Scientist: The target is a DUF2247 family protein from Acinetobacter: MSNSYKFQLKMELDLKLITPEEIQNWAVHALENDPTNELALDICFLSNTEQILQYFRLTEKSEFSETSVDEITRKVLENFIFKYINIVNHKDQIYSFFQNIVSIHPYLEKEELRFLIYSYETQLDMALEGFSELEPETLWENFKLELKEHLSSSTHSHT

The starting design is a minibinder of 94 residues: MSKTEELIAKLISDLRNDLITDEELSDDLDELFRLIEEEGPGSGGPSKSEYDKKEASKEMFKNAKNDEEYENAKRRIILFLRYLAATFVGKQIN

Here is the predicted structure of the unmutated complex.
């Protein structure tokens, strides 16, 4: 079973929260602090950006425990949202925000936010193809409002 | 001090001081892995991944075509040697 930090790096790379150069720098420093770090050693032996991208492209969900996948997916998705939610304001940035999330769709099956995310991906696609009366910027403001409501209502109803 | 530790320290020093050829590095890495199997902690020798990195170390040193590639190869090989010392000898070598 692979080191769960490998999955975190893959998710951050897919969401463009980290660059291949930053991953390589992390690996060198990690080995300086802990010479037995096998993940860092594997990355250190990758010669360039393309090899790093391929290494993480070949990384599969089945290498990790289901609990690790779910916890890391939530953590990384929340960090991505937090980073961009207040600075995205033009249609090209709105499109990029959702396109980056598409890259991690296979990992979202247990994520409660996926319904909201998929809904707005669809609405944005419809707007961009001329099938919606709402502008992308309006859709973005509605997404932010619903996201805020969803996060503040995280308490569960009792049965 | 174990023969494994002595060879690791020698290799790191020779790499830093530019005192080792492609052929000498290749031979010494092979000897190092033989020593690790002989002197190891008793729970097993190097993994396939570690053997693959041994061969990759030889190739990156041999194939370095300029000063930048050569310095990068030396740095990566030294990090690998420190990994082996920590993993199989339980020692931190600079």
């Amino acid at each position: 079973m692979s080191n769960s930090y490998k999955f975190q790096l893959k998710m951050e790379l897919d969401l463009k929260l980290i660059t291949p150069e930053e991953i390589q720098n992390w690996a060198v420093h990690a080995l300086e602090n802990d010479p037995t770090n096998e993940l860092a050693l594997d990355i250190c032996f990758l010669s360039n950006t393309e090899q790093i991208l391929q290494y993480f492209r070949l990384t599969e969900k089945s290498e990790f425990s289901e609990t690790s996948v779910d916890e890391i997916t939530r953590k990384v998705l929340e960090n991505f949202i937090f980073k961009y939610i207040n600075i995205v304001n033009h249609k090209d940035q709105i499109y990029s925000f959702f396109q980056n999330i598409v890259s991690i769709h296979p990992y979202l099956e247990k994520e409660e936010l996926r319904f909201l995310i998929y809904s707005y991906e669809t609405q944005l696609d419809m707007a961009l193809e001329g099938f919606s009366e709402l502008e992308p910027e309006t859709l973005w403001e509605n997404f932010k409002l619903e996201l805020k409501e969803h996060l503040s209502s995280s308490t569960h109803s009792h049965t | 001090m174990s023969k494994t530790e002595e060879l690791i320290a020698k290799l790191i020093s020779d790499l830093r001081n530019d005192l080792i050829t492609d052929e000498e590095l290749s031979d010494d890495l092979d000897e190092l892995f033989r020593l690790i199997e002989e002197e190891g902690p008793g729970s097993g020798g190097p993994s396939k991944s570690e053997y693959d990195k041994k061969e990759a170390s030889k190739e990156m040193f041999k194939n370095a075509k300029n000063d930048e590639e050569y310095e990068n190869a030396k740095r990566r090989i030294i990090l690998f040697l420190r990994y082996l010392a920590a993993t199989f000898v339980g020692k931190q070598i600079n």

How does it sit on the target?

Colleague: It binds through helices 3 and 4 in the prediction. From helix 3, Lys53, Ala56 and Met60 gather around the target's Phe45. From helix 4, Arg76 meets the target's Cys44, Leu79 its Leu31, and Phe80 its Leu41 and Phe45, while Tyr83 and Ala86 reach a target loop at Pro35. All structures and outcomes here are computed rather than measured, so real binding may differ.

Scientist: What happens on changing the binder's lysine 53 to histidine?

Colleague: The modelled interface deteriorates. Lysine lies against the target's Leu41 and Phe45 and forms a salt bridge with its Asp42. Histidine is shorter and mostly uncharged, so it probably loses that pairing, though the variant cannot be placed reliably.

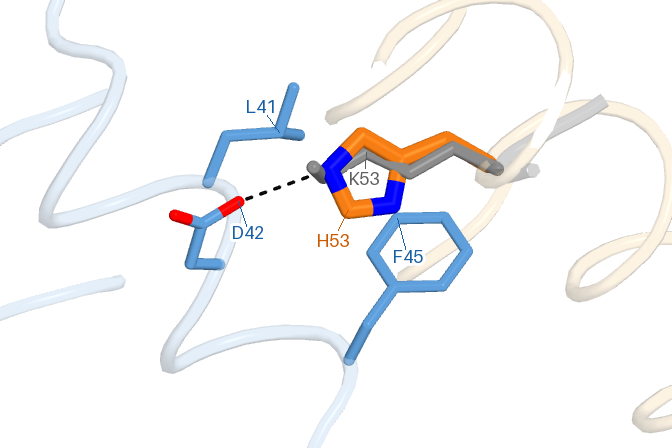
Lysine 53 to histidine, with the old side chain in gray, the new in orange, and target Leu41, Asp42 and Phe45 in blue. In every panel, a dashed line is a polar contact in that particular model; only those that persist from model to model count as bonds in the text.

Scientist: And phenylalanine 80 to tyrosine, on helix 4?

Colleague: That also makes the modelled interface deteriorate. Phenylalanine rests on the target's nonpolar Leu41 and Phe45. Tyrosine adds a hydroxyl that may be costly to bury there, but its own contacts are uncertain.

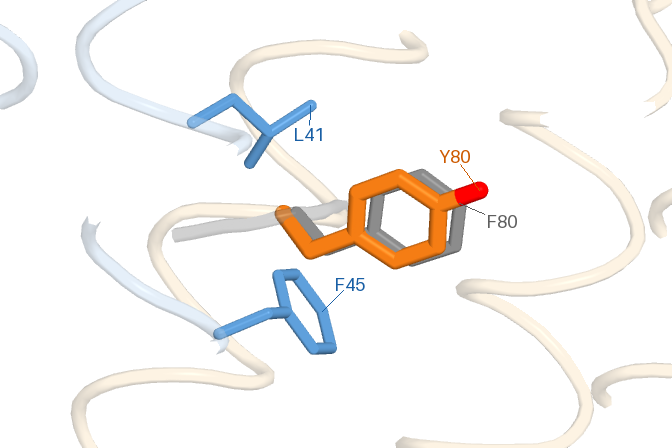
Phenylalanine 80 to tyrosine, beside target Leu41 and Phe45.

Scientist: What about tyrosine 83 to lysine?

Colleague: The modelled interface deteriorates sharply. Tyrosine spreads across the target's Pro35, Thr36, Glu38 and Leu41, and with lysine no dependable arrangement emerges. A thin, flexible chain presumably cannot replace the broad ring, even with an acidic partner nearby.

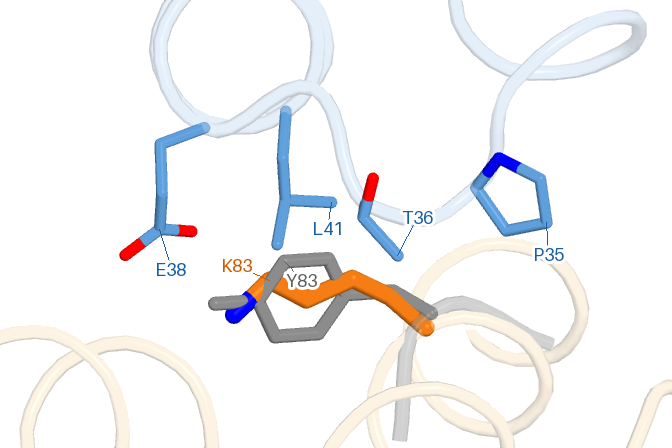
Tyrosine 83 to lysine, with target Pro35, Thr36, Glu38 and Leu41.

Scientist: How does leucine 79 to valine fare?

Colleague: There is a large deterioration in the modelled interface. Leucine reaches from helix 4 to the target's Leu31, whereas the variant has no clear placement. Valine is also hydrophobic, but it is shorter and branches next to the backbone, which may cost both reach and helix stability.

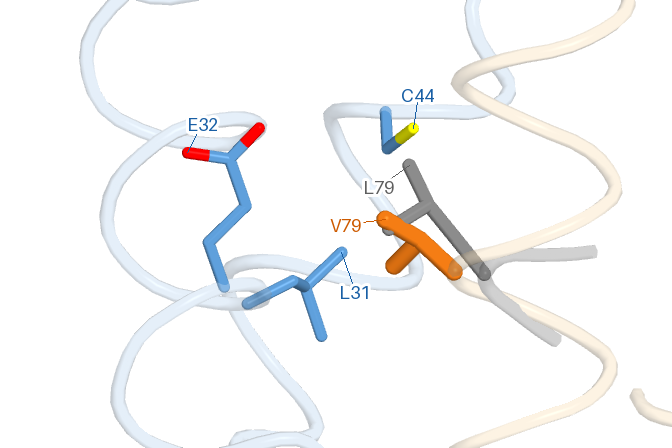
Leucine 79 to valine, near target Leu31, Glu32 and Cys44.

Scientist: Suppose the edit is lysine 53 to arginine?

Colleague: The modelled interface deteriorates, and the starting design remains the reference. Arginine keeps the positive charge that lysine offers the target's Asp42, yet the docking becomes uncertain. Charge alone seems insufficient, and the wider, flat tip may fit less well beside the target's Leu41 and Phe45.

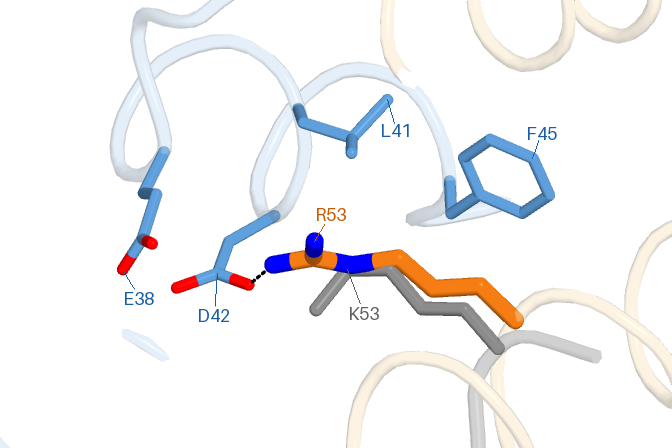
Lysine 53 to arginine, with target Glu38, Leu41, Asp42 and Phe45.

Scientist: Also on helix 3, what does glutamate 50 to leucine do?

Colleague: It improves the modelled interface, and this variant becomes the reference. Glutamate has no lasting contact with the target, while leucine just grazes its Leu41. Leucine may extend the nonpolar face or help by removing a negative charge near an acidic surface; so light a touch cannot settle which.

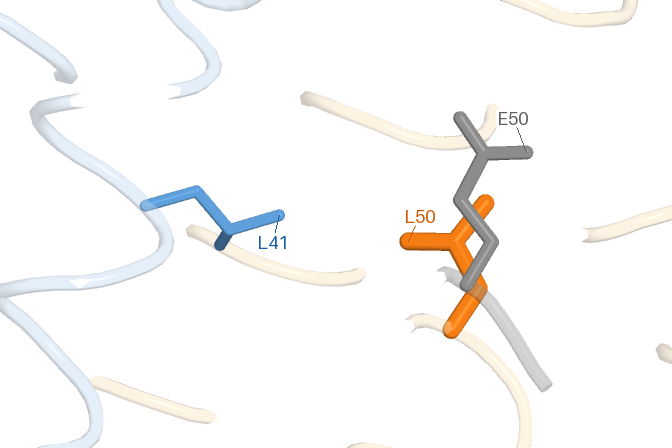
Glutamate 50 to leucine, beside target Leu41.

Scientist: With Leu50 in place, what about arginine 34 to aspartate?

Colleague: The modelled interface is essentially unchanged, so Arg34 stays. Neither side chain at this helix 2 position engages the target consistently, which may be why reversing the charge matters so little.

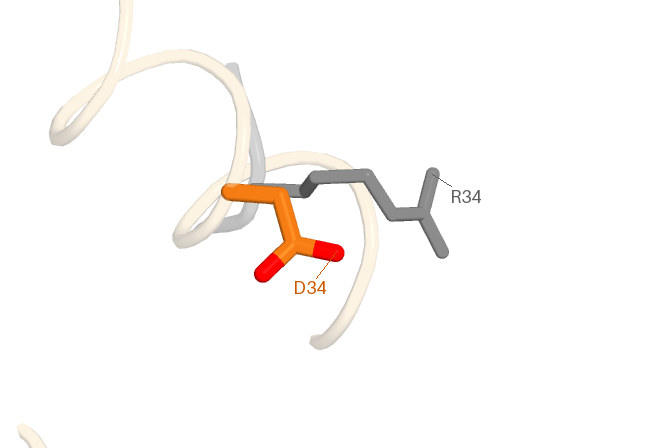
Arginine 34 to aspartate, with no target residue close enough to draw.

Scientist: And tyrosine 83 to leucine?

Colleague: The modelled interface deteriorates greatly. Tyrosine's position against the target's Pro35, Thr36, Glu38 and Leu41 gives way to an uncertain complex. Since both leucine and lysine do poorly, the site probably favors tyrosine's flat ring, its hydroxyl or both.

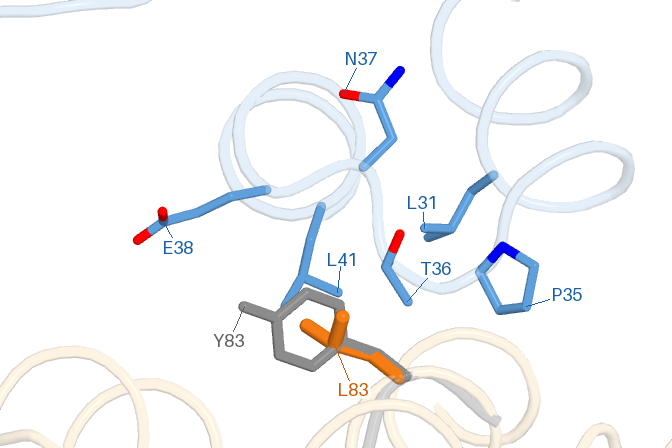
Tyrosine 83 to leucine, laid onto the earlier design's pose, near target Pro35, Thr36, Glu38 and Leu41.

Scientist: What follows from leucine 79 to asparagine?

Colleague: A steep deterioration of the modelled interface. In the current reference, leucine nestles against the target's Val28, Leu31 and Glu32. Polar asparagine leaves the binder without a trustworthy position. Together with valine, it suggests that both nonpolar character and leucine's shape matter.

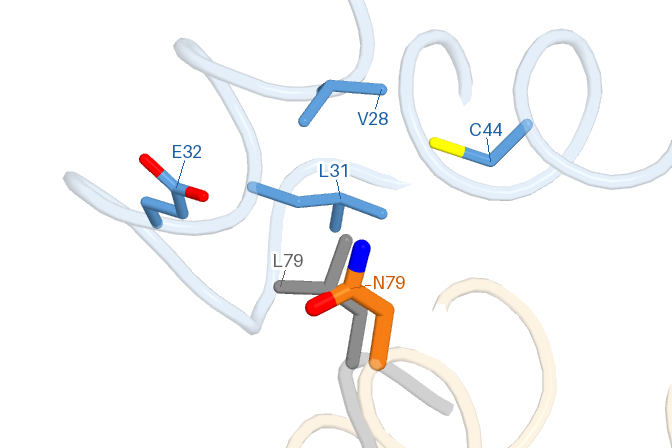
Leucine 79 to asparagine, with target Val28, Leu31, Glu32 and Cys44.

Scientist: How about phenylalanine 80 to leucine?

Colleague: Here the modelled interface deteriorates. Leucine still touches the target's Leu41 and Phe45, but the binder's Arg76 no longer rests against the target's Cys44. Considering tyrosine too, a plain aromatic ring seems to fill this space best, and may help seat its neighbors.

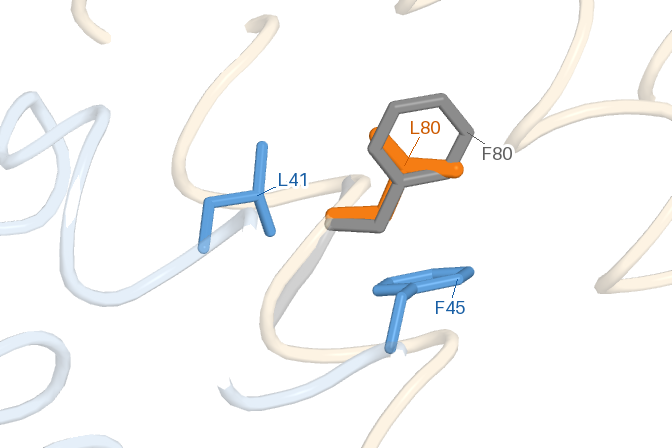
Phenylalanine 80 to leucine, beside target Leu41 and Phe45.

Scientist: What does lysine 53 to tryptophan give?

Colleague: The modelled interface deteriorates severely. Tryptophan cannot reproduce lysine's salt bridge to the target's Asp42, and its bulk may crowd the adjacent Leu41 and Phe45. That is an inference, since no reliable complex is predicted.

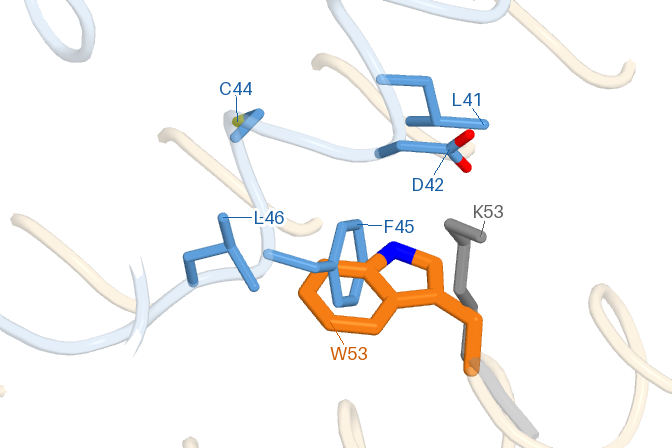
Lysine 53 to tryptophan, laid onto the earlier design's pose, near target Leu41, Asp42 and Phe45.

Scientist: And glycine 40 to tyrosine, in a binder loop?

Colleague: The modelled interface improves, so Tyr40 joins Leu50 in the reference. Neither glycine nor tyrosine holds a contact with the target, so the contacts do not explain the gain. Replacing flexible glycine might restrain the loop.

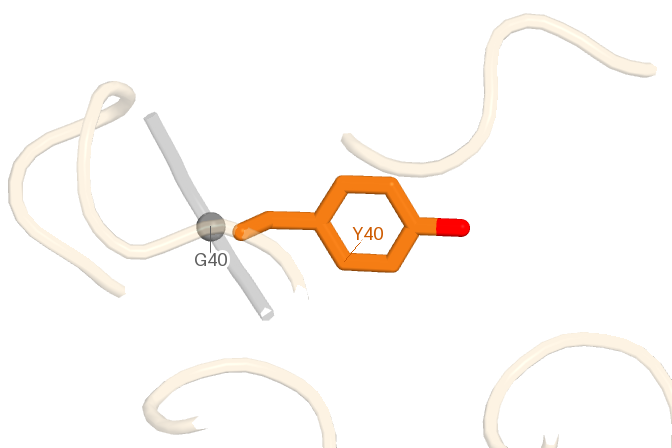
Glycine 40 to tyrosine, with no target residue near enough to show.

Scientist: On helix 4, what about arginine 76 to isoleucine?

Colleague: This edit improves the modelled interface and is carried forward. Arginine leans on the target's Cys44 and hydrogen bonds to its backbone. Isoleucine gives up that bond but touches both Cys44 and Phe45. The added nonpolar packing apparently outweighs the lost bond.

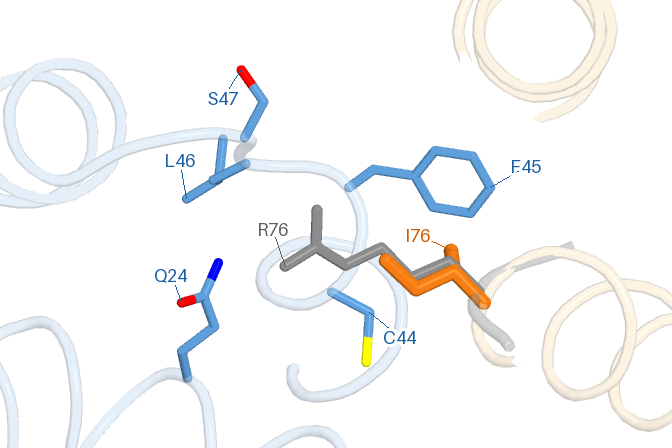
Arginine 76 to isoleucine, with target Gln24, Cys44, Phe45, Leu46 and Ser47.

Scientist: What is the effect of arginine 82 to glutamate?

Colleague: The modelled interface holds about level, and the reference keeps Arg82. From helix 4, arginine only brushes the target's Leu31, Glu32 and Pro35, and glutamate skims Pro35 alone. Such marginal contacts seem to contribute little.

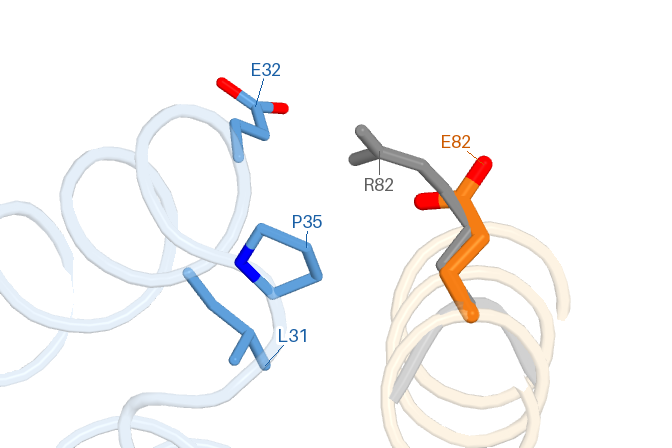
Arginine 82 to glutamate, near target Leu31, Glu32 and Pro35.

Scientist: And lysine 53 to leucine?

Colleague: With that edit the modelled interface deteriorates, so lysine stays. Leucine preserves the packing against the target's Leu41 and Phe45 but loses the salt bridge to its Asp42. A new bridge between the binder's Arg75 and the target's Glu32 does not appear to compensate. Lysine seems to suit this spot by combining a slim nonpolar stem with a charged tip.

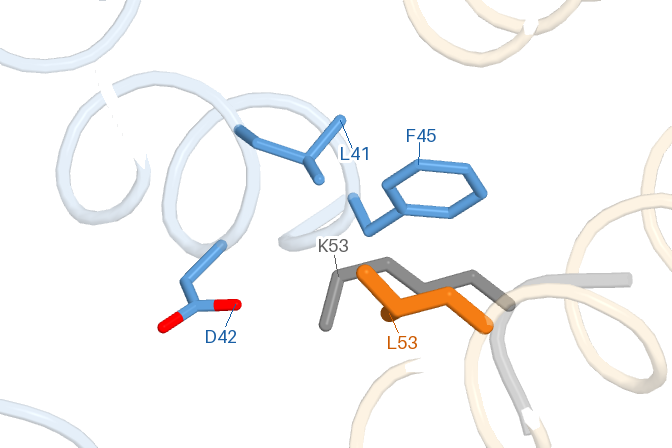
Lysine 53 to leucine, beside target Leu41, Asp42 and Phe45.

Scientist: Which design comes out best overall?

Colleague: The one combining glutamate 50 to leucine, glycine 40 to tyrosine and arginine 76 to isoleucine: MSKTEELIAKLISDLRNDLITDEELSDDLDELFRLIEEEYPGSGGPSKSLYDKKEASKEMFKNAKNDEEYENAKRIIILFLRYLAATFVGKQIN

Its modelled interface is greatly improved over the start and is predicted with confidence.

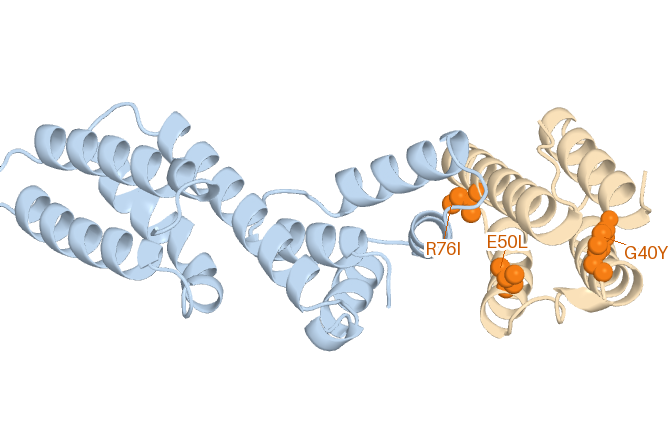
The whole final complex, with the target pale blue, the binder pale orange, and side chains that differ from the start as orange spheres.

Scientist: So what does this target want from a binder?

Colleague: The predictions favor closely fitted nonpolar cover for the target's Leu41, Cys44 and Phe45. The binder supplies it with isoleucine at 76 and phenylalanine at 80, supported by Ala56 and Met60, while lysine at 53 adds both packing and a salt bridge to the target's Asp42. They also favor leucine at 79 against the target's Val28, Leu31 and Glu32, and tyrosine at 83 against its Thr36 and Leu41. Outside that core, the binder's Leu50 and Tyr40 help for less certain reasons, and charge reversals at 34 and 82 make little difference.

The edits most to avoid in these predictions are shortening Leu79 or making it polar, giving up the ring of Tyr83, and putting a bulky tryptophan at 53. Even similar side chains, such as arginine at 53 or tyrosine at 80, are disfavored, which suggests that shape must match as well as chemistry.